# Side-chain swaps in a minibinder against Enterococcus FliS

The site on the Enterococcus flagellar protein FliS posed a problem of mixed chemistry. Its helices presented broad patches of leucine, valine, methionine and aromatic side chains, interspersed with acidic, basic and amide groups. A binder had to cover the greasy surface while leaving the polar groups either a partner or access to water.

Target sequence: MNYSVYQNNYLANEVMQASPKRLIELLLEGCIKNLKQAALAIDREDVNLAHNKLVRAQDIISELRYSINEEVGGEVAQQFIQLYEYINNQLLLANLKKDKVVVEKIEGMVEELLATWKQLEV

Starting binder, 69 residues in three helices: SEEDLTEEEKKGKAYYEFVKDLIKKAKDKGSEALKELEKANLSKEEARKRVKKYIIEKIIKKESEEEEQ

Predicted structure:
């Protein structure tokens, strides 16, 4: 029995039924994982892996940015759009320079976002 | 330029403090600001479908493929 296929089908079904809040949490968690892996890759001088993980983190931030419905959101929604755009620009620059300090700073921001999101209404 | 990067770093401090303030407000009484954001996030069905597909294909399945190598 292929446990990876079984686990993937199980996880996919949970995603299909996930609330909007849970979907945002999953995106934030994925971003953090890729940023941590990028920082480790930078430490190991694995430039290609660092690039791959930073691009994936940027892709996830783009999904978060475009998850915001601008027609419904107020001033805070616009601030989060600007924050996500800032984060992506910083990750682009960090990738060009392989700047672990910026990567870890952004990872910390995303971790605090996730923590806040998890405390929002049960 | 390096001056542009410095300005971006200053913006980063401001946005970092913004996030910390949101955390404090959420702990105290569930910020009205966060409720506005929650209402805006993924309110469109098309966006929810796109994000679900992305998570399944680019996060879950991709990680599984990397673990099996």
């Amino acid at each position: 029995m292929n446990y990876s296929v079984y686990q993937n089908n199980y996880l996919a079904n949970e995603v299909m039924q996930a609330s909007p809040k849970r979907l945002i949490e999953l995106l934030l968690e994925g971003c953090i994982k890729n940023l941590k892996q990028a920082a480790l890759a930078i430490d190991r001088e694995d430039v290609n892996l660092a690039h791959n993980k930073l691009v994936r983190a940027q892709d996830i931030i783009s999904e978060l940015r475009y998850s915001i419905n601008e027609e419904v959101g107020g001033e805070v929604a616009q601030q989060f759009i600007q924050l996500y755009e800032y984060i992506n620009n910083q990750l682009l620059l960090a990738n060009l320079k392989k700047d672990k300090v910026v990567v870890e700073k952004i990872e910390g921001m995303v971790e605090e976002l996730l923590a806040t999101w998890k405390q929002l209404e049960v | 330029s390096e001056e542009d990067l410095t300005e971006e770093e200053k913006k980063g401090k401001a946005y970092y403090e913004f996030v910390k303030d949101l955390i404090k407000k959420a702990k105290d009484k569930g910020s009205e600001a966060l409720k506005e954001l929650e209402k805006a996030n993924l309110s469109k069905e098309e966006a929810r479908k796109r994000v679900k597909k992305y998570i399944i294909e680019k996060i879950i399945k991709k990680e599984s493929e990397e673990e099996e190598q």

All structures and outcomes described here were computed by a structure prediction model, and none was tested experimentally. Each round applied one or more swaps to the best design so far and was judged against it.

## Round 1: Arg50Met

Arg50, in the binder's third helix, formed a salt bridge with target Glu63. With methionine there, the design was predicted to bind far worse and was dropped. The model could no longer place the binder reliably. Methionine is long but uncharged, so the lost charge pair may have helped to position this helix.

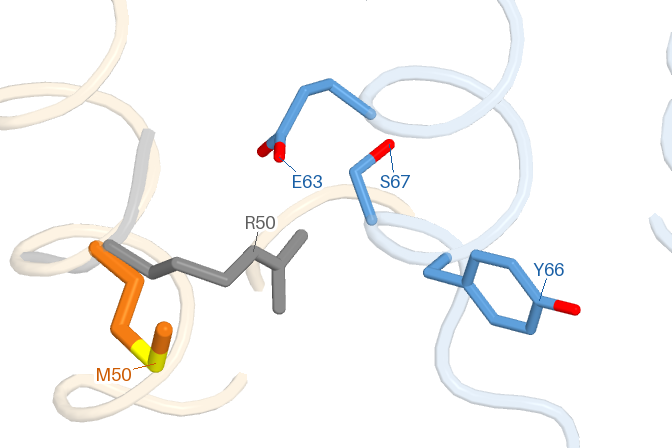
Arg50Met near target Glu63, Tyr66 and Ser67, with the old side chain in gray, the new one in orange and target residues in blue. In every panel, a dashed line is a polar contact in that particular model; the description keeps to bonds found in a majority of the models.

## Round 2: Lys62Asp

Binder Lys62, further along the third helix, lay against target Arg56 despite their like charges. Swapping it for aspartate left predicted binding about the same, and lysine stayed. Asp62 formed a salt bridge with that arginine, while binder Tyr16 and Val19 lost packing against target Glu112. The new ion pair may have barely repaid the cost of shedding water.

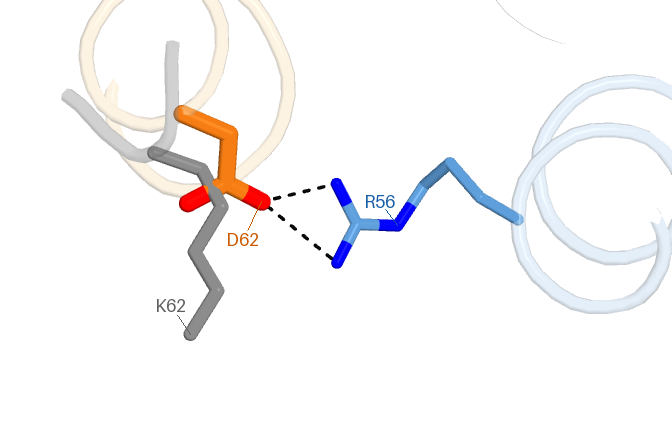
Lys62Asp beside target Arg56.

## Round 3: Glu63Ile

The binder's Glu63, also in the third helix, rested against target Lys33 in a salt bridge. The isoleucine variant was predicted to bind worse and was set aside. Ile63 only grazed the lysine, and contacts shifted along the other binder helices. A branched, greasy side chain may have been a poor match for this polar spot.

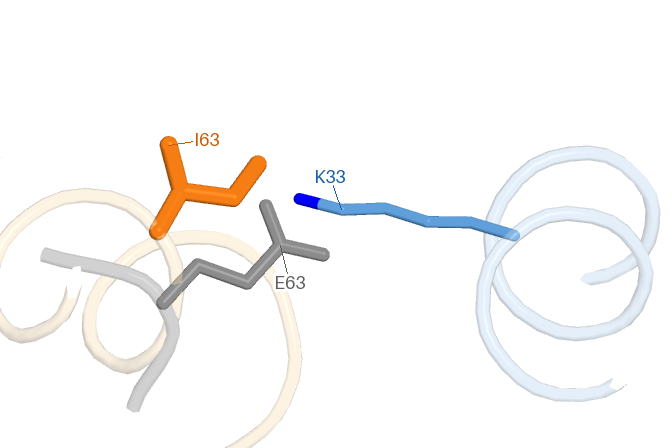
Glu63Ile beside target Lys33.

## Round 4: Gly12Ala, Tyr16Leu and Glu38Asp

In the binder's first helix, Gly12 made a backbone hydrogen bond to target Tyr86, and Tyr16 touched target Met109 and Glu112, hydrogen bonding to the latter. Glu38, in the second helix, lay against target Leu120. Together the swaps made little difference to predicted binding, and none was kept.

Ala12 packed against target Tyr86, Leu16 retained only the Met109 contact, and Asp38 still reached Leu120. Each swap may have been neutral, or gains and losses may have cancelled.

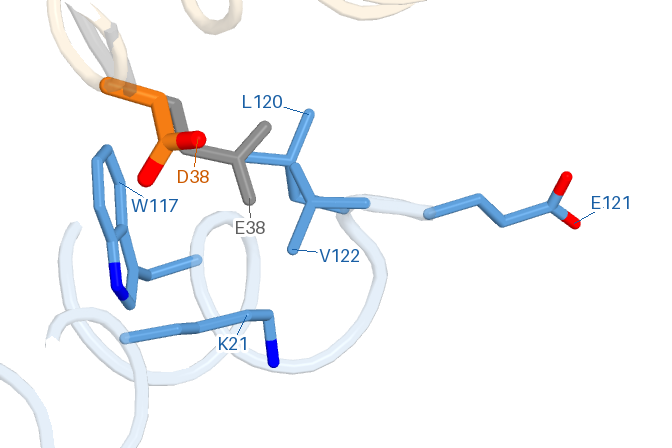
Glu38Asp with target Lys21, Trp117, Leu120 and Val122.

## Round 5: Ile55Phe

Ile55, in the binder's third helix, sat on a hydrophobic patch of target Val15, Leu23, Leu26 and Leu27. The phenylalanine version was predicted to bind better and became the best design so far.

The ring touched the same patch except for Leu23, and binder Val19 gained contacts with target Gln79, Phe80 and Leu83, although other first-helix contacts were lost. Phenylalanine preserved the nonpolar match, and the benefit may have come from how the whole binder settled more than from bulk itself.

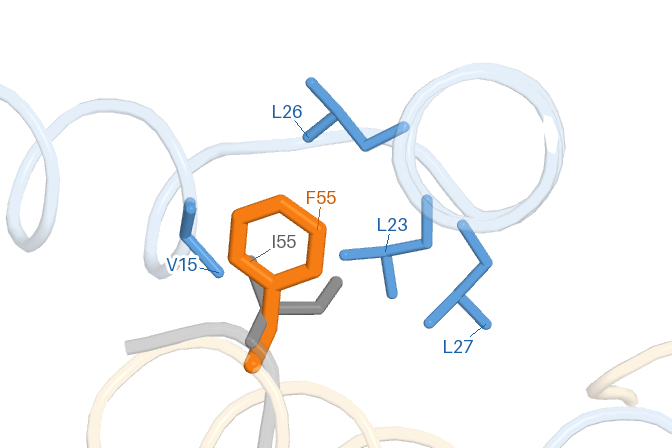
Ile55Phe among target Val15, Leu23, Leu26 and Leu27.

## Round 6: Tyr16Leu

Binder Tyr16 now contacted target Leu83, Met109 and Glu112, still hydrogen bonding to the glutamate. Leucine, introduced alone this time, improved predicted binding and was carried forward with Phe55.

Leu16 gave up the hydrogen bond but kept those neighbours and added target Leu113, while binder Tyr15 gained a hydrogen bond to target Gln82. This largely greasy pocket probably suited a fully nonpolar side chain better than one bearing a hydroxyl.

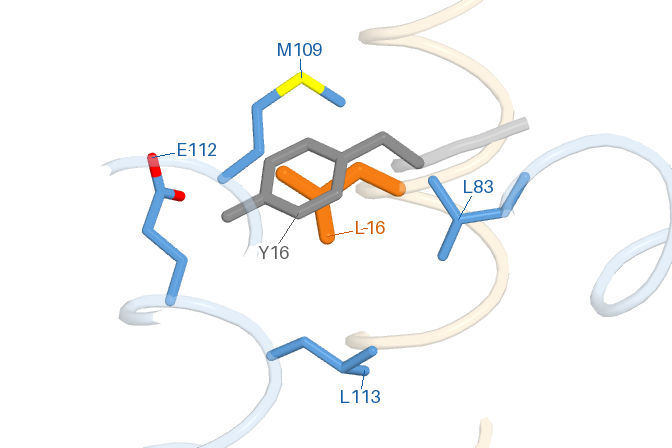
Tyr16Leu among target Leu83, Met109, Glu112 and Leu113.

## Round 7: Lys52Asp

From the binder's third helix, Lys52 stretched across target Val15, Met16 and Leu23 and hydrogen bonded to the Met16 backbone. Predicted binding was far worse with aspartate, so lysine remained.

Asp52 touched only Met16, and the binder's loop at Leu42 and Ser43 lost contacts. Lysine offers a hydrocarbon stem tipped with a hydrogen bond donor, and a short carboxylate probably could replace neither part.

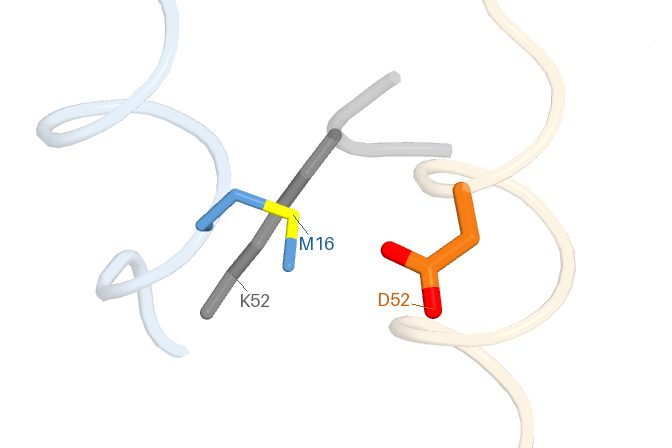
Lys52Asp beside target Met16, with the old binder laid onto the new pose.

## Round 8: Arg48Gln

Arg48, early in the binder's third helix, only brushed target Pro20 and Leu23. The glutamine variant was predicted to bind worse and was discarded. Gln48 made the same marginal contacts, which left the decline unexplained.

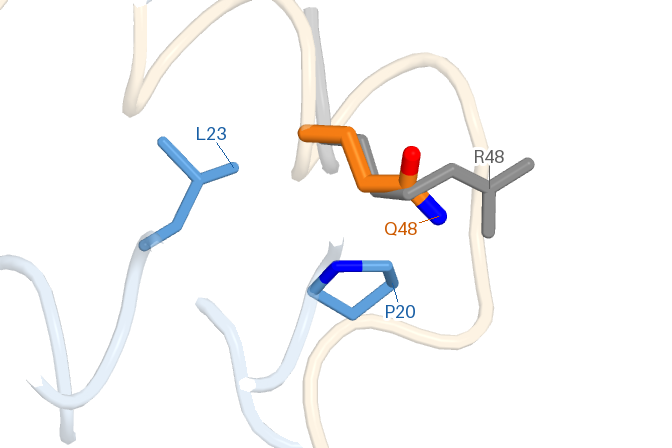
Arg48Gln near target Pro20 and Leu23.

## Round 9: Ile23Phe, Asn41Gly and Lys44Pro

Ile23, in the binder's first helix, touched target Thr116, Trp117 and Leu120. In the loop after the second helix, Asn41 nestled against target Ile24, Phe80 and Trp117, while Lys44 touched target Asn69 and paired with Glu71. The combination was predicted to bind far worse and went no further.

Phe23 met target Phe80, Thr116 and Trp117, Gly41 made almost no contact, and Pro44 lay against target Pro20, Lys21, Trp117 and Val122. These new neighbours suggested a rearranged loop, plausible because glycine and proline change backbone preferences, but no single swap could be blamed.

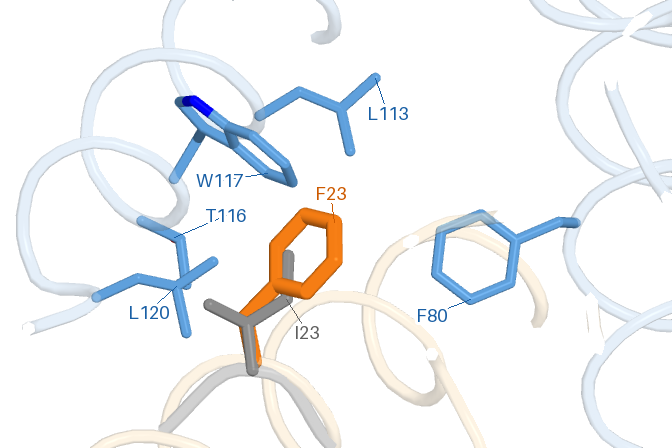
Ile23Phe among target Phe80, Leu113, Thr116, Trp117 and Leu120.

## Round 10: Phe18Ser, Val51Arg and Lys52Met

Binder Phe18, in the first helix, touched target Gln79. In the third, Val51 touched target Leu27, and Lys52 held its packing and hydrogen bond around target Met16. These swaps worsened predicted binding and were not retained.

Ser18 scarcely reached Gln79, Arg51 formed a salt bridge with target Glu63, and Met52 lay on target Leu23 and Leu27. Binder Lys53 took over the backbone hydrogen bond, hinting that the helix had shifted, though the individual effects could not be separated.

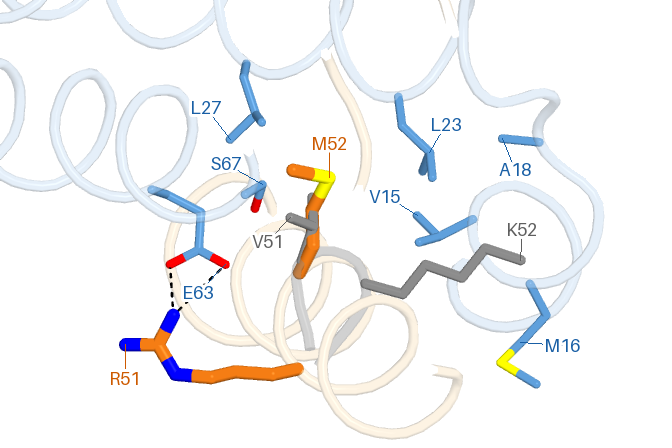
Lys52Met and Val51Arg with target Val15, Met16, Leu23, Leu27 and Glu63.

## Round 11: Phe55Asp

Binder Phe55 covered target Val15, Leu26 and Leu27. With aspartate in its place, the design was predicted to bind far worse and was rejected. Asp55 found no stable partner, and binder Asn41 and Leu42 lost packing too. Burying a charge on this nonpolar patch was probably too costly.

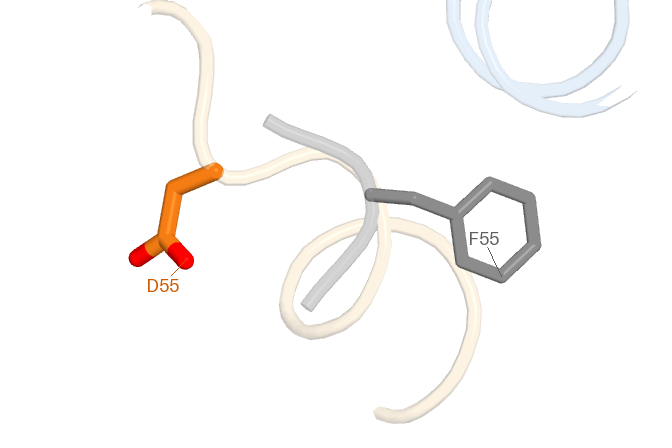
Phe55Asp, with the old binder laid onto the new pose and no target residue close enough to draw.

## Round 12: Lys44Gln, Lys58Thr and Glu66Asp

Binder Lys44 touched target Asn69 and paired with Glu71. In the third helix, Lys58 skimmed target Arg56, and Glu66 formed salt bridges with target Lys53 and Arg56. Predicted binding became far worse, leaving the best design so far unchanged.

Gln44 kept the Asn69 contact without the salt bridge, Thr58 remained marginal, and Asp66 paired only with Arg56. Lost charge pairing may have contributed, but the round did not isolate the cause.

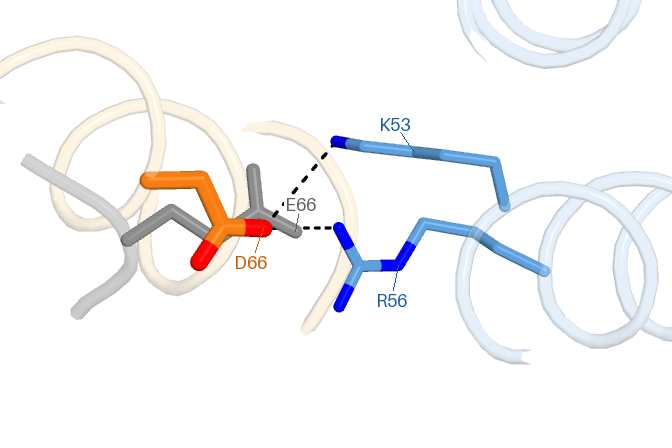
Glu66Asp beside target Lys53 and Arg56.

## Round 13: Gly12Leu, Lys39Asn and Phe55Tyr

Binder Gly12 lightly touched target Leu83, Tyr86 and Met109, and Lys39, in the second helix, grazed target Asn69 and Val72. Phe55 occupied the patch of target Val15, Leu26 and Leu27. The resulting design, predicted to bind far worse, was dropped.

Leu12 pressed against target Tyr86, Ile87 and Met109, Asn39 had no consistent contact, and Tyr55 kept the same neighbours. Binder Leu16 lost its contact with target Leu83. Crowding at position 12 and a hydroxyl on the greasy patch were both possible causes.

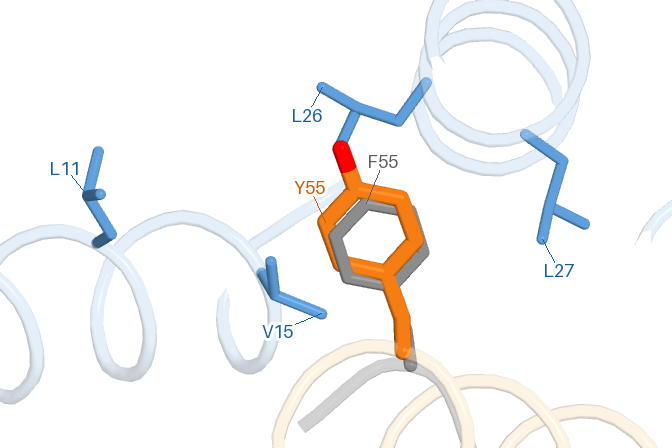
Phe55Tyr among target Leu11, Val15, Leu26 and Leu27.

## Round 14: Lys52Trp

Binder Lys52 still spanned target Val15, Met16 and Leu23, bonded to the Met16 backbone. Tryptophan made predicted binding far worse and was not adopted.

Trp52 lay against target Leu23, Ile24, Leu27, Glu63 and Ser67, while binder Asn41 and Leu42 lost their hold on target Ile24. The ring apparently intruded on the loop's space. Like aspartate and methionine, it did not reproduce lysine's hydrogen bond.

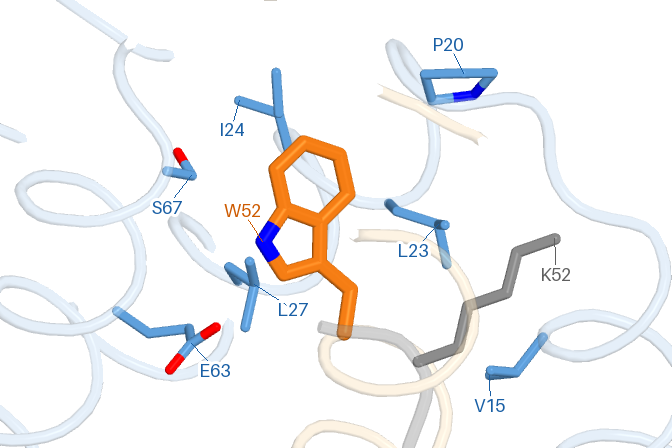
Lys52Trp with target Val15, Leu23, Ile24, Leu27, Glu63 and Ser67.

## Round 15: Gly12Ser

Binder Gly12 made only glancing contact with target Leu83, Tyr86 and Met109. The serine variant was predicted to bind far worse, and glycine stayed. No dependable bound arrangement emerged, so contacts could not explain the result. Since alanine had been tolerated alongside other swaps in round 4, a hydroxyl in nonpolar surroundings may have mattered more than size alone.

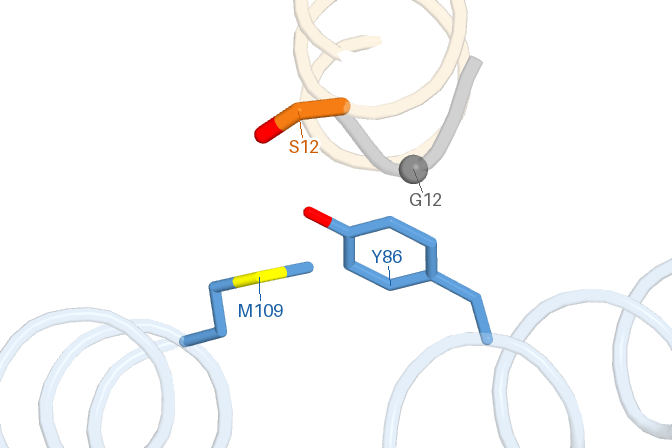
Gly12Ser near target Tyr86 and Met109, with the variant laid onto the earlier design's pose.

## Round 16: Leu16Phe, Lys29Pro and Phe55Val

Binder Leu16 touched target Leu83, Met109, Glu112 and Leu113, and Phe55 covered target Val15, Leu26 and Leu27. Lys29, in the loop between the binder's first two helices, had no lasting target contact. This variant was predicted to bind better, and all three swaps entered the best design so far.

Phe16 kept the pocket contacts except Leu113, Val55 touched the same patch, and Pro29 stayed clear of the interface. Binder Phe18 gained target Val76, Val51 gained target Leu23, and Tyr54 hydrogen bonded to target Asp59. Redistributed nonpolar bulk or a stiffer loop may have seated the helices better, but the credit belonged to the set.

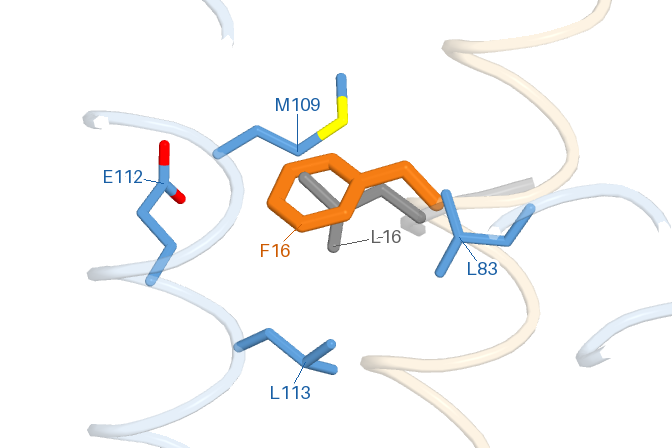
Leu16Phe among target Leu83, Met109, Glu112 and Leu113.

## Round 17: Glu66Lys

Binder Glu66 formed salt bridges with target Lys53 and Arg56. Reversing its charge with lysine left predicted binding essentially unchanged, and glutamate was retained. Lys66 sat near the like charges of target Lys33 and Lys53. Water and flexibility near the binder's end may have softened both attraction and repulsion.

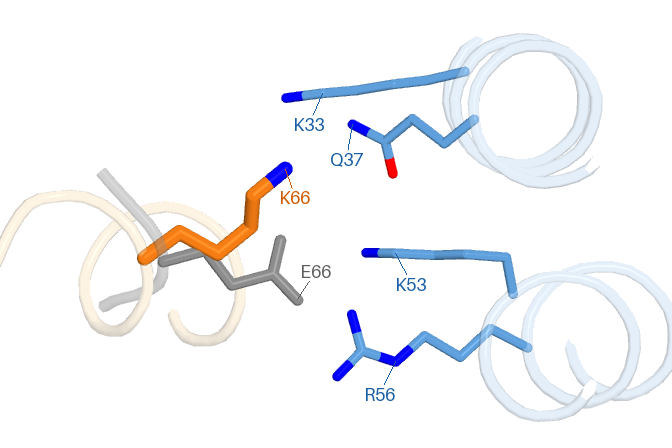
Glu66Lys near target Lys33, Gln37, Lys53 and Arg56.

## Round 18: Tyr15Asn

Tyr15, in the binder's first helix, rested on target Gln82 and Leu83. The asparagine variant was predicted to bind about as well and was not carried forward. Asn15 kept those contacts and hydrogen bonded to target Gln79 and Gln82, while binder Lys27 lost its hydrogen bond to target Gln119. The new polar bonds may have offset the missing ring.

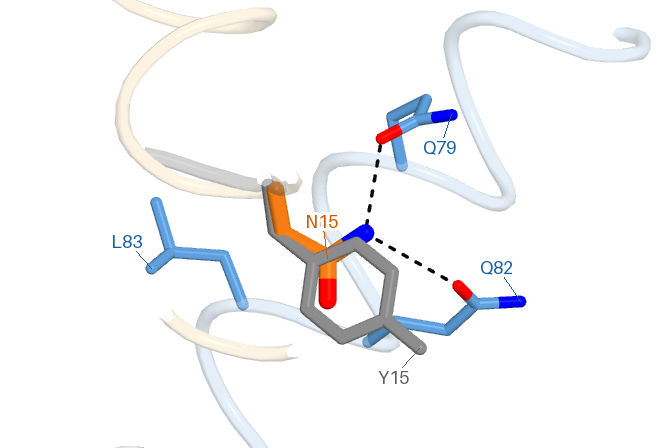
Tyr15Asn beside target Gln79, Gln82 and Leu83.

## Round 19: Glu63Ala

Binder Glu63 still lay against target Lys33 in a salt bridge. Trimming it to alanine had no clear effect on predicted binding, so glutamate stayed. Ala63 hardly reached the lysine. The salt bridge thus seemed dispensable, and the decline in round 3 may have reflected isoleucine's shape or the different parent design.

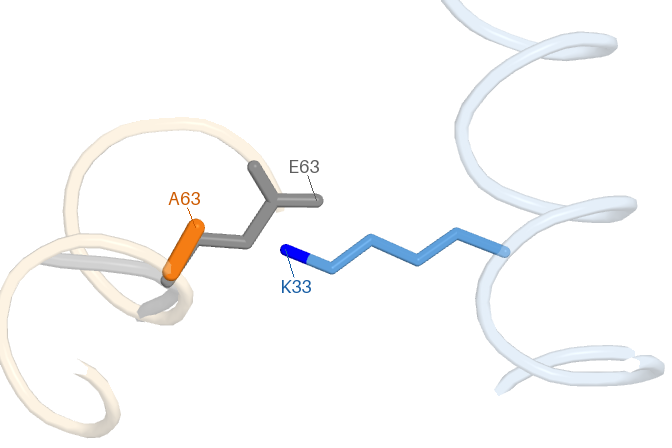
Glu63Ala beside target Lys33.

## The final design: Tyr16Phe, Lys29Pro and Ile55Val

The best design overall came from round 16. It was predicted to bind far better than the starting binder, with a confidently modelled interface.

Final sequence: SEEDLTEEEKKGKAYFEFVKDLIKKAKDPGSEALKELEKANLSKEEARKRVKKYVIEKIIKKESEEEEQ

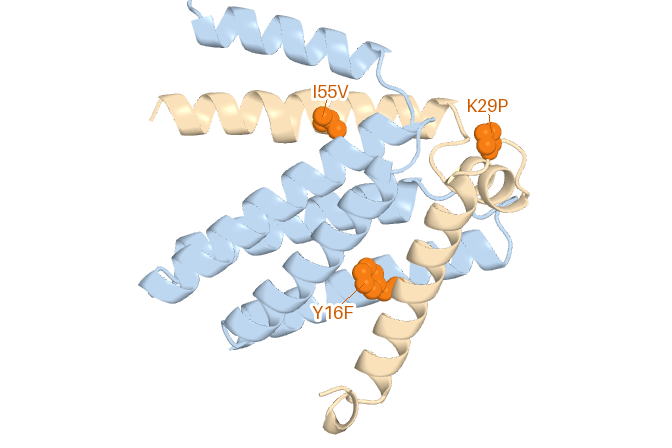
The final complex, with the target in pale blue, the binder in pale orange and the side chains changed by Tyr16Phe, Lys29Pro and Ile55Val as orange spheres.

## What this target wanted from a binder

The predictions favored nonpolar side chains at binder position 55, facing target Val15, Leu26 and Leu27, and at position 16, facing target Leu83 and Met109. Phenylalanine or valine at 55 and leucine or phenylalanine at 16 all appeared in improved designs, so character seemed to matter more than size. Binder Val19, Leu37, Leu42, Tyr54 and Ile56 supplied further packing but were never varied.

The predictions also favored keeping binder Arg50 opposite target Glu63, Lys52 reaching the target's Met16 backbone, glycine at 12 and, for unclear reasons, Arg48. The binder's loop from Asn41 to Lys44 looked best left intact, although that evidence came from combined swaps. Binder positions 15, 62, 63 and 66 each tolerated a substitution, and adding or removing salt bridges near the binder's end brought no predicted gain.

The single swaps to avoid, according to the model, were aspartate at 55, aspartate or tryptophan at 52, methionine at 50 and serine at 12, followed by the less damaging glutamine at 48 and isoleucine at 63.